# Antibody changes at a tryptophan-bearing site on a NOP52 variant

A helical tryptophan, flanked by a phenylalanine, a tyrosine and a methionine, marked this site on a variant of nucleolar protein NOP52 from Hypocreales. All structures here were modeled, so every effect on binding is a prediction rather than a measurement.

Target sequence: MAATALPFIRNLASSNSKLRTQSISTLESYLSTRQTLPRDEAQKLWTGLFYALWMSDRARAQQHLADRIASLAPPDAGLESWYASFWEVISRQWSSIDALRLDKFLLLVRRLLAAQVRWAVRSGEFGLVAGVLKC

Starting antibody Fv: VH: EVQLVQSGAEVKKPGESLKISCKGSGYTFTDYNIGWVRQMPGKGLEWMGFIAVEKGLTNYAPSFQGQVTISADKSISTAYLQWSSLKASDTAMYYCARLEPLWPFESTLSWGQGTLVTVSS VL: DIQMTQSPSSLSASVGDRVTITCRASQSTLDSLAWYQQKPGKAPKLLIYAASNLQSGVPSRFSGSGSGTDFTLTISSLQPEDFATYYCQQQNLFRYTFGQGTKVEIK

Computed backbone of the complex, before any changes:
Amino acid sequence: MAATALPFIRNLASSNSKLRTQSISTLESYLSTRQTLPRDEAQKLWTGLFYALWMSDRARAQQHLADRIASLAPPDAGLESWYASFWEVISRQWSSIDALRLDKFLLLVRRLLAAQVRWAVRSGEFGLVAGVLKC
Amino acid sequence: EVQLVQSGAEVKKPGESLKISCKGSGYTFTDYNIGWVRQMPGKGLEWMGFIAVEKGLTNYAPSFQGQVTISADKSISTAYLQWSSLKASDTAMYYCARLEPLWPFESTLSWGQGTLVTVSS
Amino acid sequence: DIQMTQSPSSLSASVGDRVTITCRASQSTLDSLAWYQQKPGKAPKLLIYAASNLQSGVPSRFSGSGSGTDFTLTISSLQPEDFATYYCQQQNLFRYTFGQGTKVEIK
């Protein structure tokens, strides 16, 4: 993790909603330059993003936040790690989603699946999508 | 300096309500989460849950969901742990703790001094 | 939830002894593990964070090691002030769980 990125990415865990939102903006810039993304780093980033979405409490803000999180991606070279890590984190943390939060996480899941399908189509790597669908 | 100061010891009877407090100072209260930890006499530490104090959002450990209420009043930098009807099994030391956000989103705990709650028939 | 199994539950040791305490997680923790020391009547004190990083102000005789699911706290030369109960804690996201504790007693 680059030293200049670390303090603002930690703010994904902040109680303060403005700090969390600023962290997502900075994370977007950070990801856009990452040609390689280690699996453990991607899992840590998704853990922070899971927390940030879990903390959102307004219906319209929830949809916007979920859409914004779903649009985050590294360059295509990092996407396998990025999507694999998403499914690991969402699976691990699923039990922490109560009924009040379910809809925003289902939206995120649908958006991430759609993004992964679009990636598989443009890359010809349909095996990745078939594995997800069998789960 | 960061301090969490908890309310004093309580002696209660089963069926009574109770609200204990944890006042934070030396930092921006709304930037951090506050957690609660139970320690029954002679036993280990048990995570109860936390509150994100800016908006009052809570997460409870499964065994404590519906058993206690965690709340906060950010205007006075104070978090609370509350029972509507105490049981003898609620006798324990209760710690509040500030969640220290560390990379990579691990939280360690900066602890208050504890509040002893004794519930006896 | 990740279950934390700590061993031994207690041990007796003499001043100067090397002491090791282990903690096993039921799933990988991404090395997000902390160690705490608790003396009777006191709040726990952080010793080690992120599996191996020594907290500021903690004596260098304390060290943490391990990764994935298996972690160890080591006291290289036990001192009189180290007789206490030690806890590991999983610290990944809002699922925080503690080990059962290890009481270190004077022999």

Binder residues carry H: or L: for the heavy or light chain, and target residues have no prefix. Numbering is sequential along each chain.

At the start, CDR-L3 lay against F50, Y51 and W54. CDR-H1 and CDR-H2 hydrogen-bonded to the stretch from S14 to S17, while CDR-H3 reached I9, R10 and K44. Each mutant was made from, and compared with, the best design so far, called the reference.

## E to N at position H:54, W to P at H:103, L to Q at L:30

This mutant scored far below the reference. H:E54 had hydrogen-bonded to S15 and S17, H:W103 had covered L6 and I9, and L:L30 had rested against Q43 and K44. The mutant could not be placed reliably, so its contacts were unknown. Asparagine may have fallen short of S17, and proline may have distorted CDR-H3.

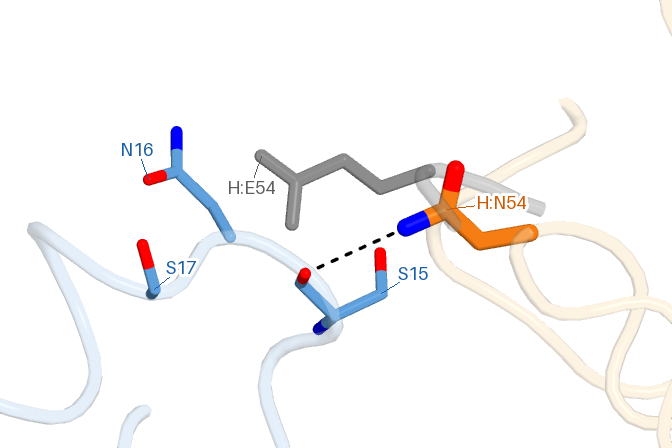
E to N at position H:54 beside S15, N16 and S17, with the old side chain gray, the new one orange and target residues blue. Here and below, any dashes link polar atoms that lie close in one sampled model; some don't hold up in repeat predictions, and the text doesn't count them.

## L to T at position L:30, L to R at L:93

The pair scored below the reference. L:L93 had nestled among T47, F50, Y51 and Q93. No dependable pose emerged, but a charged arginine plausibly suited that aromatic surface poorly. The shorter side chain at L:30 could also have contributed.

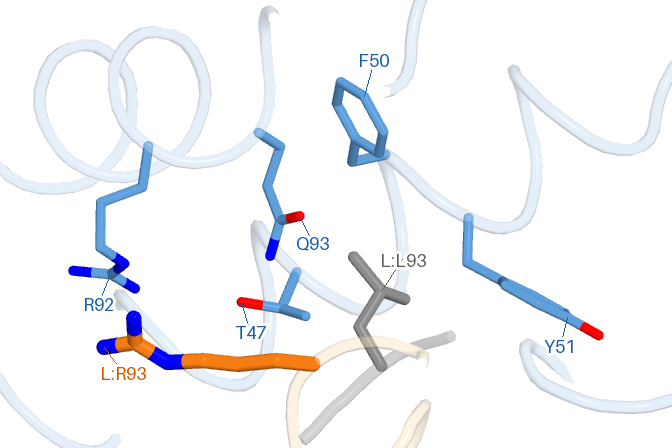
L to R at position L:93, with T47, F50, Y51, R92 and Q93.

## N to L at position H:33, V to L at H:53, N to H at L:92

Together these changes scored below the reference. H:N33 had hydrogen-bonded to Y51, which a leucine side chain cannot do. H:V53 had bonded to S15 through its backbone, and L:N92 had only grazed T47 and R92. With the new arrangement uncertain, the lost polar group and crowding near S15 were only possible explanations.

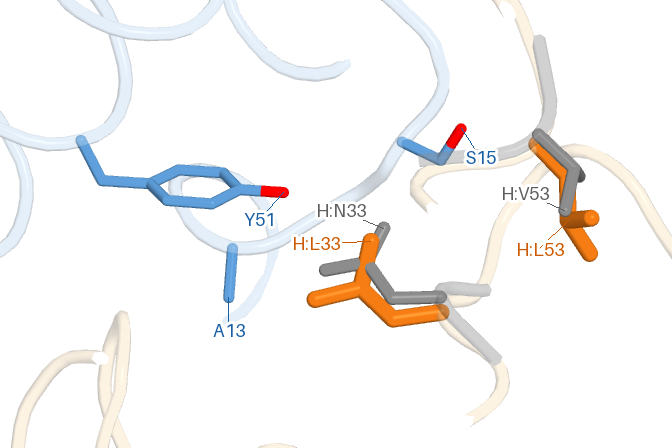
N to L at position H:33 and V to L at H:53, near A13, S15 and Y51.

## P to Y at position H:101, Q to W at L:27, F to T at L:94

The resulting design scored below the reference. L:F94 had fitted against F50, Y51, W54 and S96, whereas the other two residues had only brushed the target. Threonine was perhaps too small and polar to fill that space, though the model settled on no clear placement and the added rings may also have interfered.

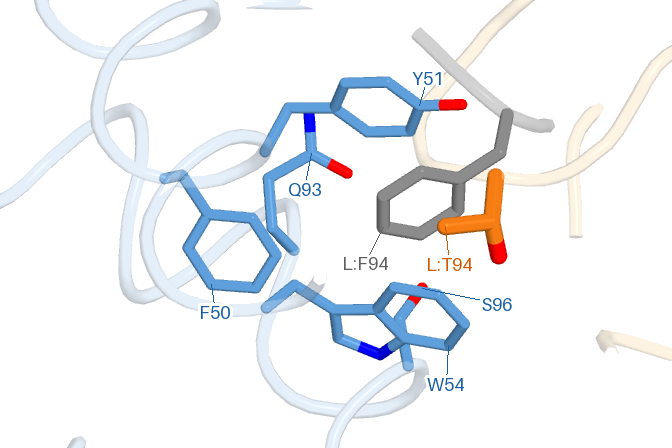
F to T at position L:94, among F50, Y51, W54, Q93 and S96.

## L to G at position H:57, S to D at H:107, F to L at L:94

This combination scored far below the reference. Glycine removed the side chain that had met M55 and D57, and leucine offered the aromatic patch less surface than phenylalanine. H:S107 had made no lasting contact. Lost hydrophobic packing was a reasonable inference, but there was no trustworthy pose to check it against.

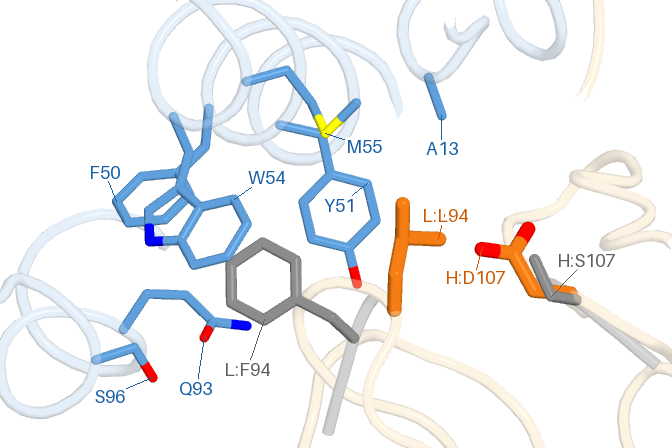
F to L at position L:94 and S to D at H:107, with target residues including A13, F50, Y51 and W54.

## L to K at position L:30, L to Q at L:93

These two changes scored far below the reference. Although the mutant's position was unresolved, lysine may have been repelled by K44, which L:L30 had touched. Glutamine, like arginine earlier, put a polar group where leucine had faced F50 and Y51.

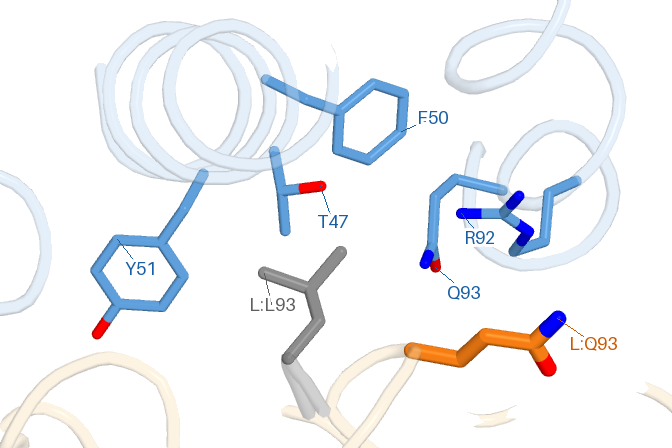
L to Q at position L:93, overlaid on the earlier design's pose, with T47, F50, Y51, R92 and Q93.

## L to G at position L:30, N to G at L:92

The double glycine mutant scored about level with the reference and was not kept. Neither glycine held a persistent contact, so the packing of L:30 against Q43 and K44 disappeared, while H:P101 settled against A13. Both original side chains therefore seemed dispensable, unless that new contact compensated.

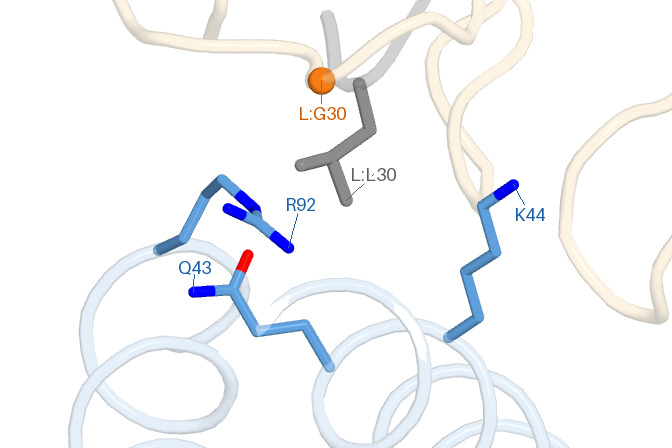
L to G at position L:30, near Q43, K44 and R92.

## T to I at position H:30, A to L at H:52, L to K at H:57

This set scored below the reference. The H:T30 backbone had bonded to S15 and N16, while H:A52 and H:L57 had both leaned on M55. No reliable complex was obtained. Leucine may have overfilled the alanine's space, or lysine may have been a poor partner for the methionine.

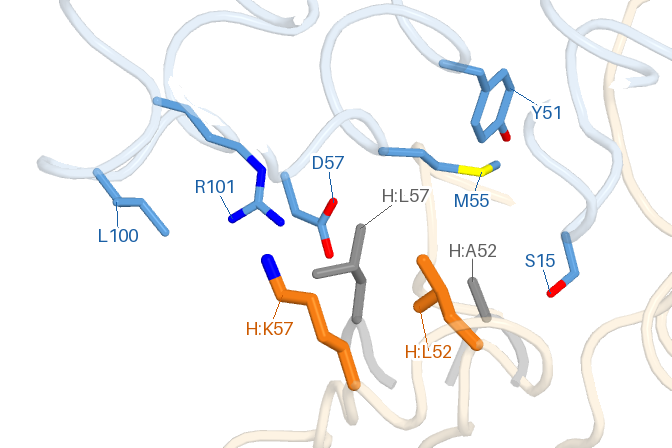
L to K at position H:57 and A to L at H:52, with target residues including S15, M55, D57 and R101.

## L to I at position H:57, L to I at L:93

The isoleucine pair scored far above the reference, and both changes were carried forward. H:I57 met W54 and M55, where leucine had met M55 and D57. L:I93 retained T47, F50 and Q93 but gave up Y51.

Isoleucine is hydrophobic like leucine but branches closer to the backbone. Trading an aspartate neighbor for the tryptophan ring plausibly suited H:57, although neither change was tested alone and these modest differences did not fully explain so large a gain.

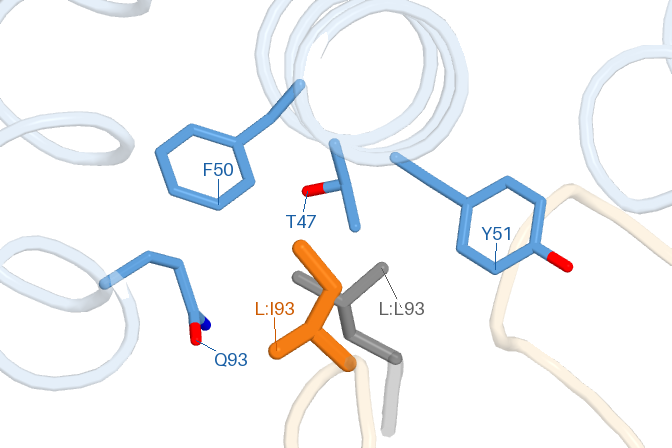
L to I at position L:93, beside T47, F50, Y51 and Q93.

## V to E at position H:53, E to G at H:54, W to I at H:103

Against the new reference, this mutant scored far below. Glycine removed the glutamate side chain that had reached S17, and isoleucine replaced a broad ring that by then lay across I9, E41, K44 and L45. The new contacts could not be established. As in the first mutant, H:54 and H:103 changed together, so their effects could not be separated.

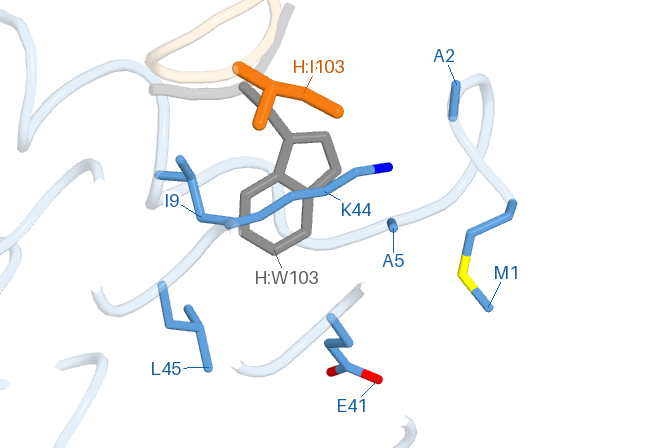
W to I at position H:103, with target residues including I9, E41, K44 and L45.

## Y to H at position H:32, V to T at H:53, F to S at H:105

This mutant scored above the reference and replaced it. H:T53 kept the backbone bond to S15 and added a side-chain hydrogen bond, suggesting that a hydroxyl suited this polar loop. H:H32 skimmed S15 as tyrosine had. H:S105 lay against T47, whereas phenylalanine had most recently met Y51, and L:I93 lost contact with F50 and Q93. The gain could not be assigned to any one change.

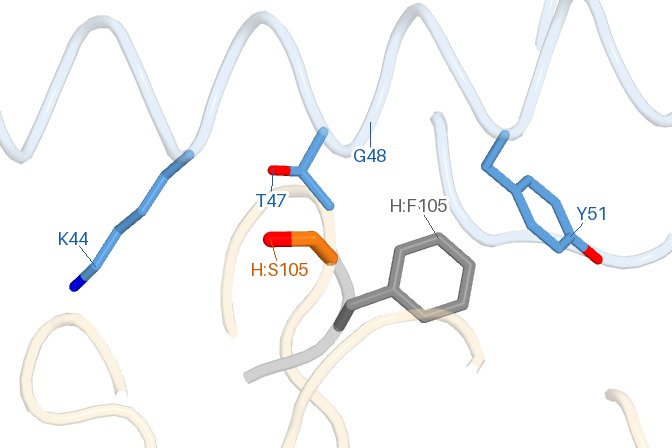
F to S at position H:105, with K44, T47, G48 and Y51.

## N to F at position H:33, P to D at H:104, F to M at L:94

Scoring above the reference, this mutant had all three changes carried forward. H:F33 exchanged a hydrogen bond to Y51 for packing against S15, Y51 and M55. H:D104 formed a salt bridge with R10, where proline had rested on I9, R10 and L12. L:M94 preserved the contacts with F50, Y51, W54 and S96 and added a backbone hydrogen bond to Q93.

The binder also shifted. H:F50 reached W54 and H:P101 met A13 and Y51, while H:A52 left M55, H:W103 left L6 and H:S105 left T47. Fuller coverage of the aromatic patch and the new charge pairing may have outweighed those losses.

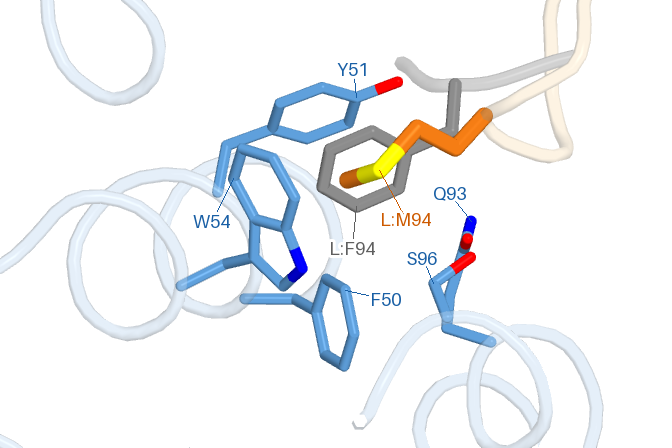
F to M at position L:94, among F50, Y51, W54, Q93 and S96.

## T to Y at position H:30, E to T at H:54, N to H at L:53

With these changes the design scored far below the reference. H:T30 and H:E54 had together hydrogen-bonded along S15 to S17, while L:N53 had no regular partner. The mutant's placement was doubtful, but threonine was probably too short to stand in for glutamate, and tyrosine may have crowded the loop.

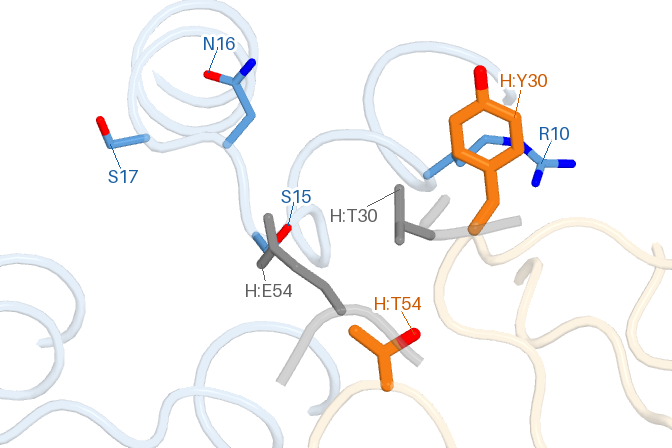
E to T at position H:54 and T to Y at H:30, with R10, S15, N16 and S17.

## N to S at position L:53, I to L at L:93

This pair scored about the same as the reference, which was retained. L:53 still made no sustained contact. L:I93 had by then moved against R92, and leucine touched both R92 and Q93. The tolerated reversal hinted that H:I57 had mattered more in the isoleucine pair, although the pose had since changed.

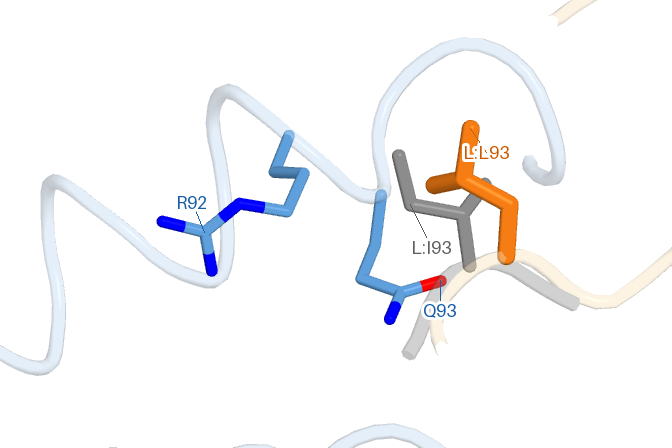
I to L at position L:93, beside R92 and Q93.

## The best design and what the predictions favored

The best design was the mutant that introduced H:F33, H:D104 and L:M94, having inherited H:H32, H:T53, H:I57, H:S105 and L:I93. It scored far above the start, and its interface was predicted with confidence.

Final sequence: VH: EVQLVQSGAEVKKPGESLKISCKGSGYTFTDHFIGWVRQMPGKGLEWMGFIATEKGITNYAPSFQGQVTISADKSISTAYLQWSSLKASDTAMYYCARLEPLWDSESTLSWGQGTLVTVSS VL: DIQMTQSPSSLSASVGDRVTITCRASQSTLDSLAWYQQKPGKAPKLLIYAASNLQSGVPSRFSGSGSGTDFTLTISSLQPEDFATYYCQQQNIMRYTFGQGTKVEIK

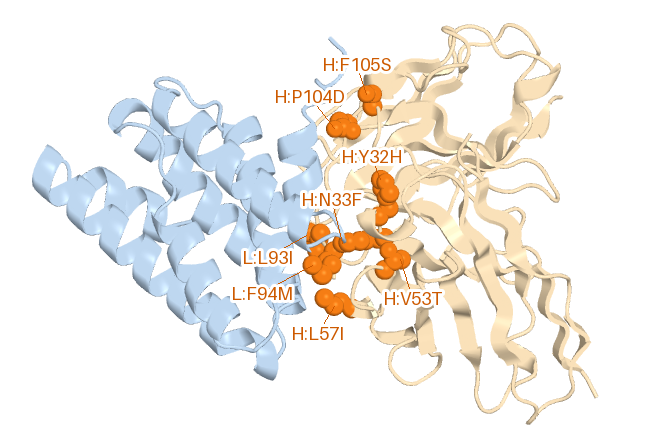
The whole final complex, with the target pale blue, the binder pale orange and side chains that differ from the start as orange spheres.

The predictions favored substantial hydrophobic side chains over F50, Y51, W54 and M55: phenylalanine at H:33, isoleucine at H:57, and methionine or phenylalanine at L:94. Along S14 to S17, they favored backbone hydrogen bonds from H:30, H:31 and H:53, together with glutamate at H:54. Complementary charges completed the modeled interface, with H:D104 and H:E106 pairing with R10, and H:K55 with D57.

Because changes always came in groups, the cautions are inferences. Every mutant that replaced H:E54 or H:W103 scored far below its reference. The predictions also disfavored mutants with arginine or glutamine at L:93, threonine or leucine at L:94, and glycine or lysine at H:57. Overall, they favored keeping the bonds to the polar loop intact while refining the hydrophobic fit around W54.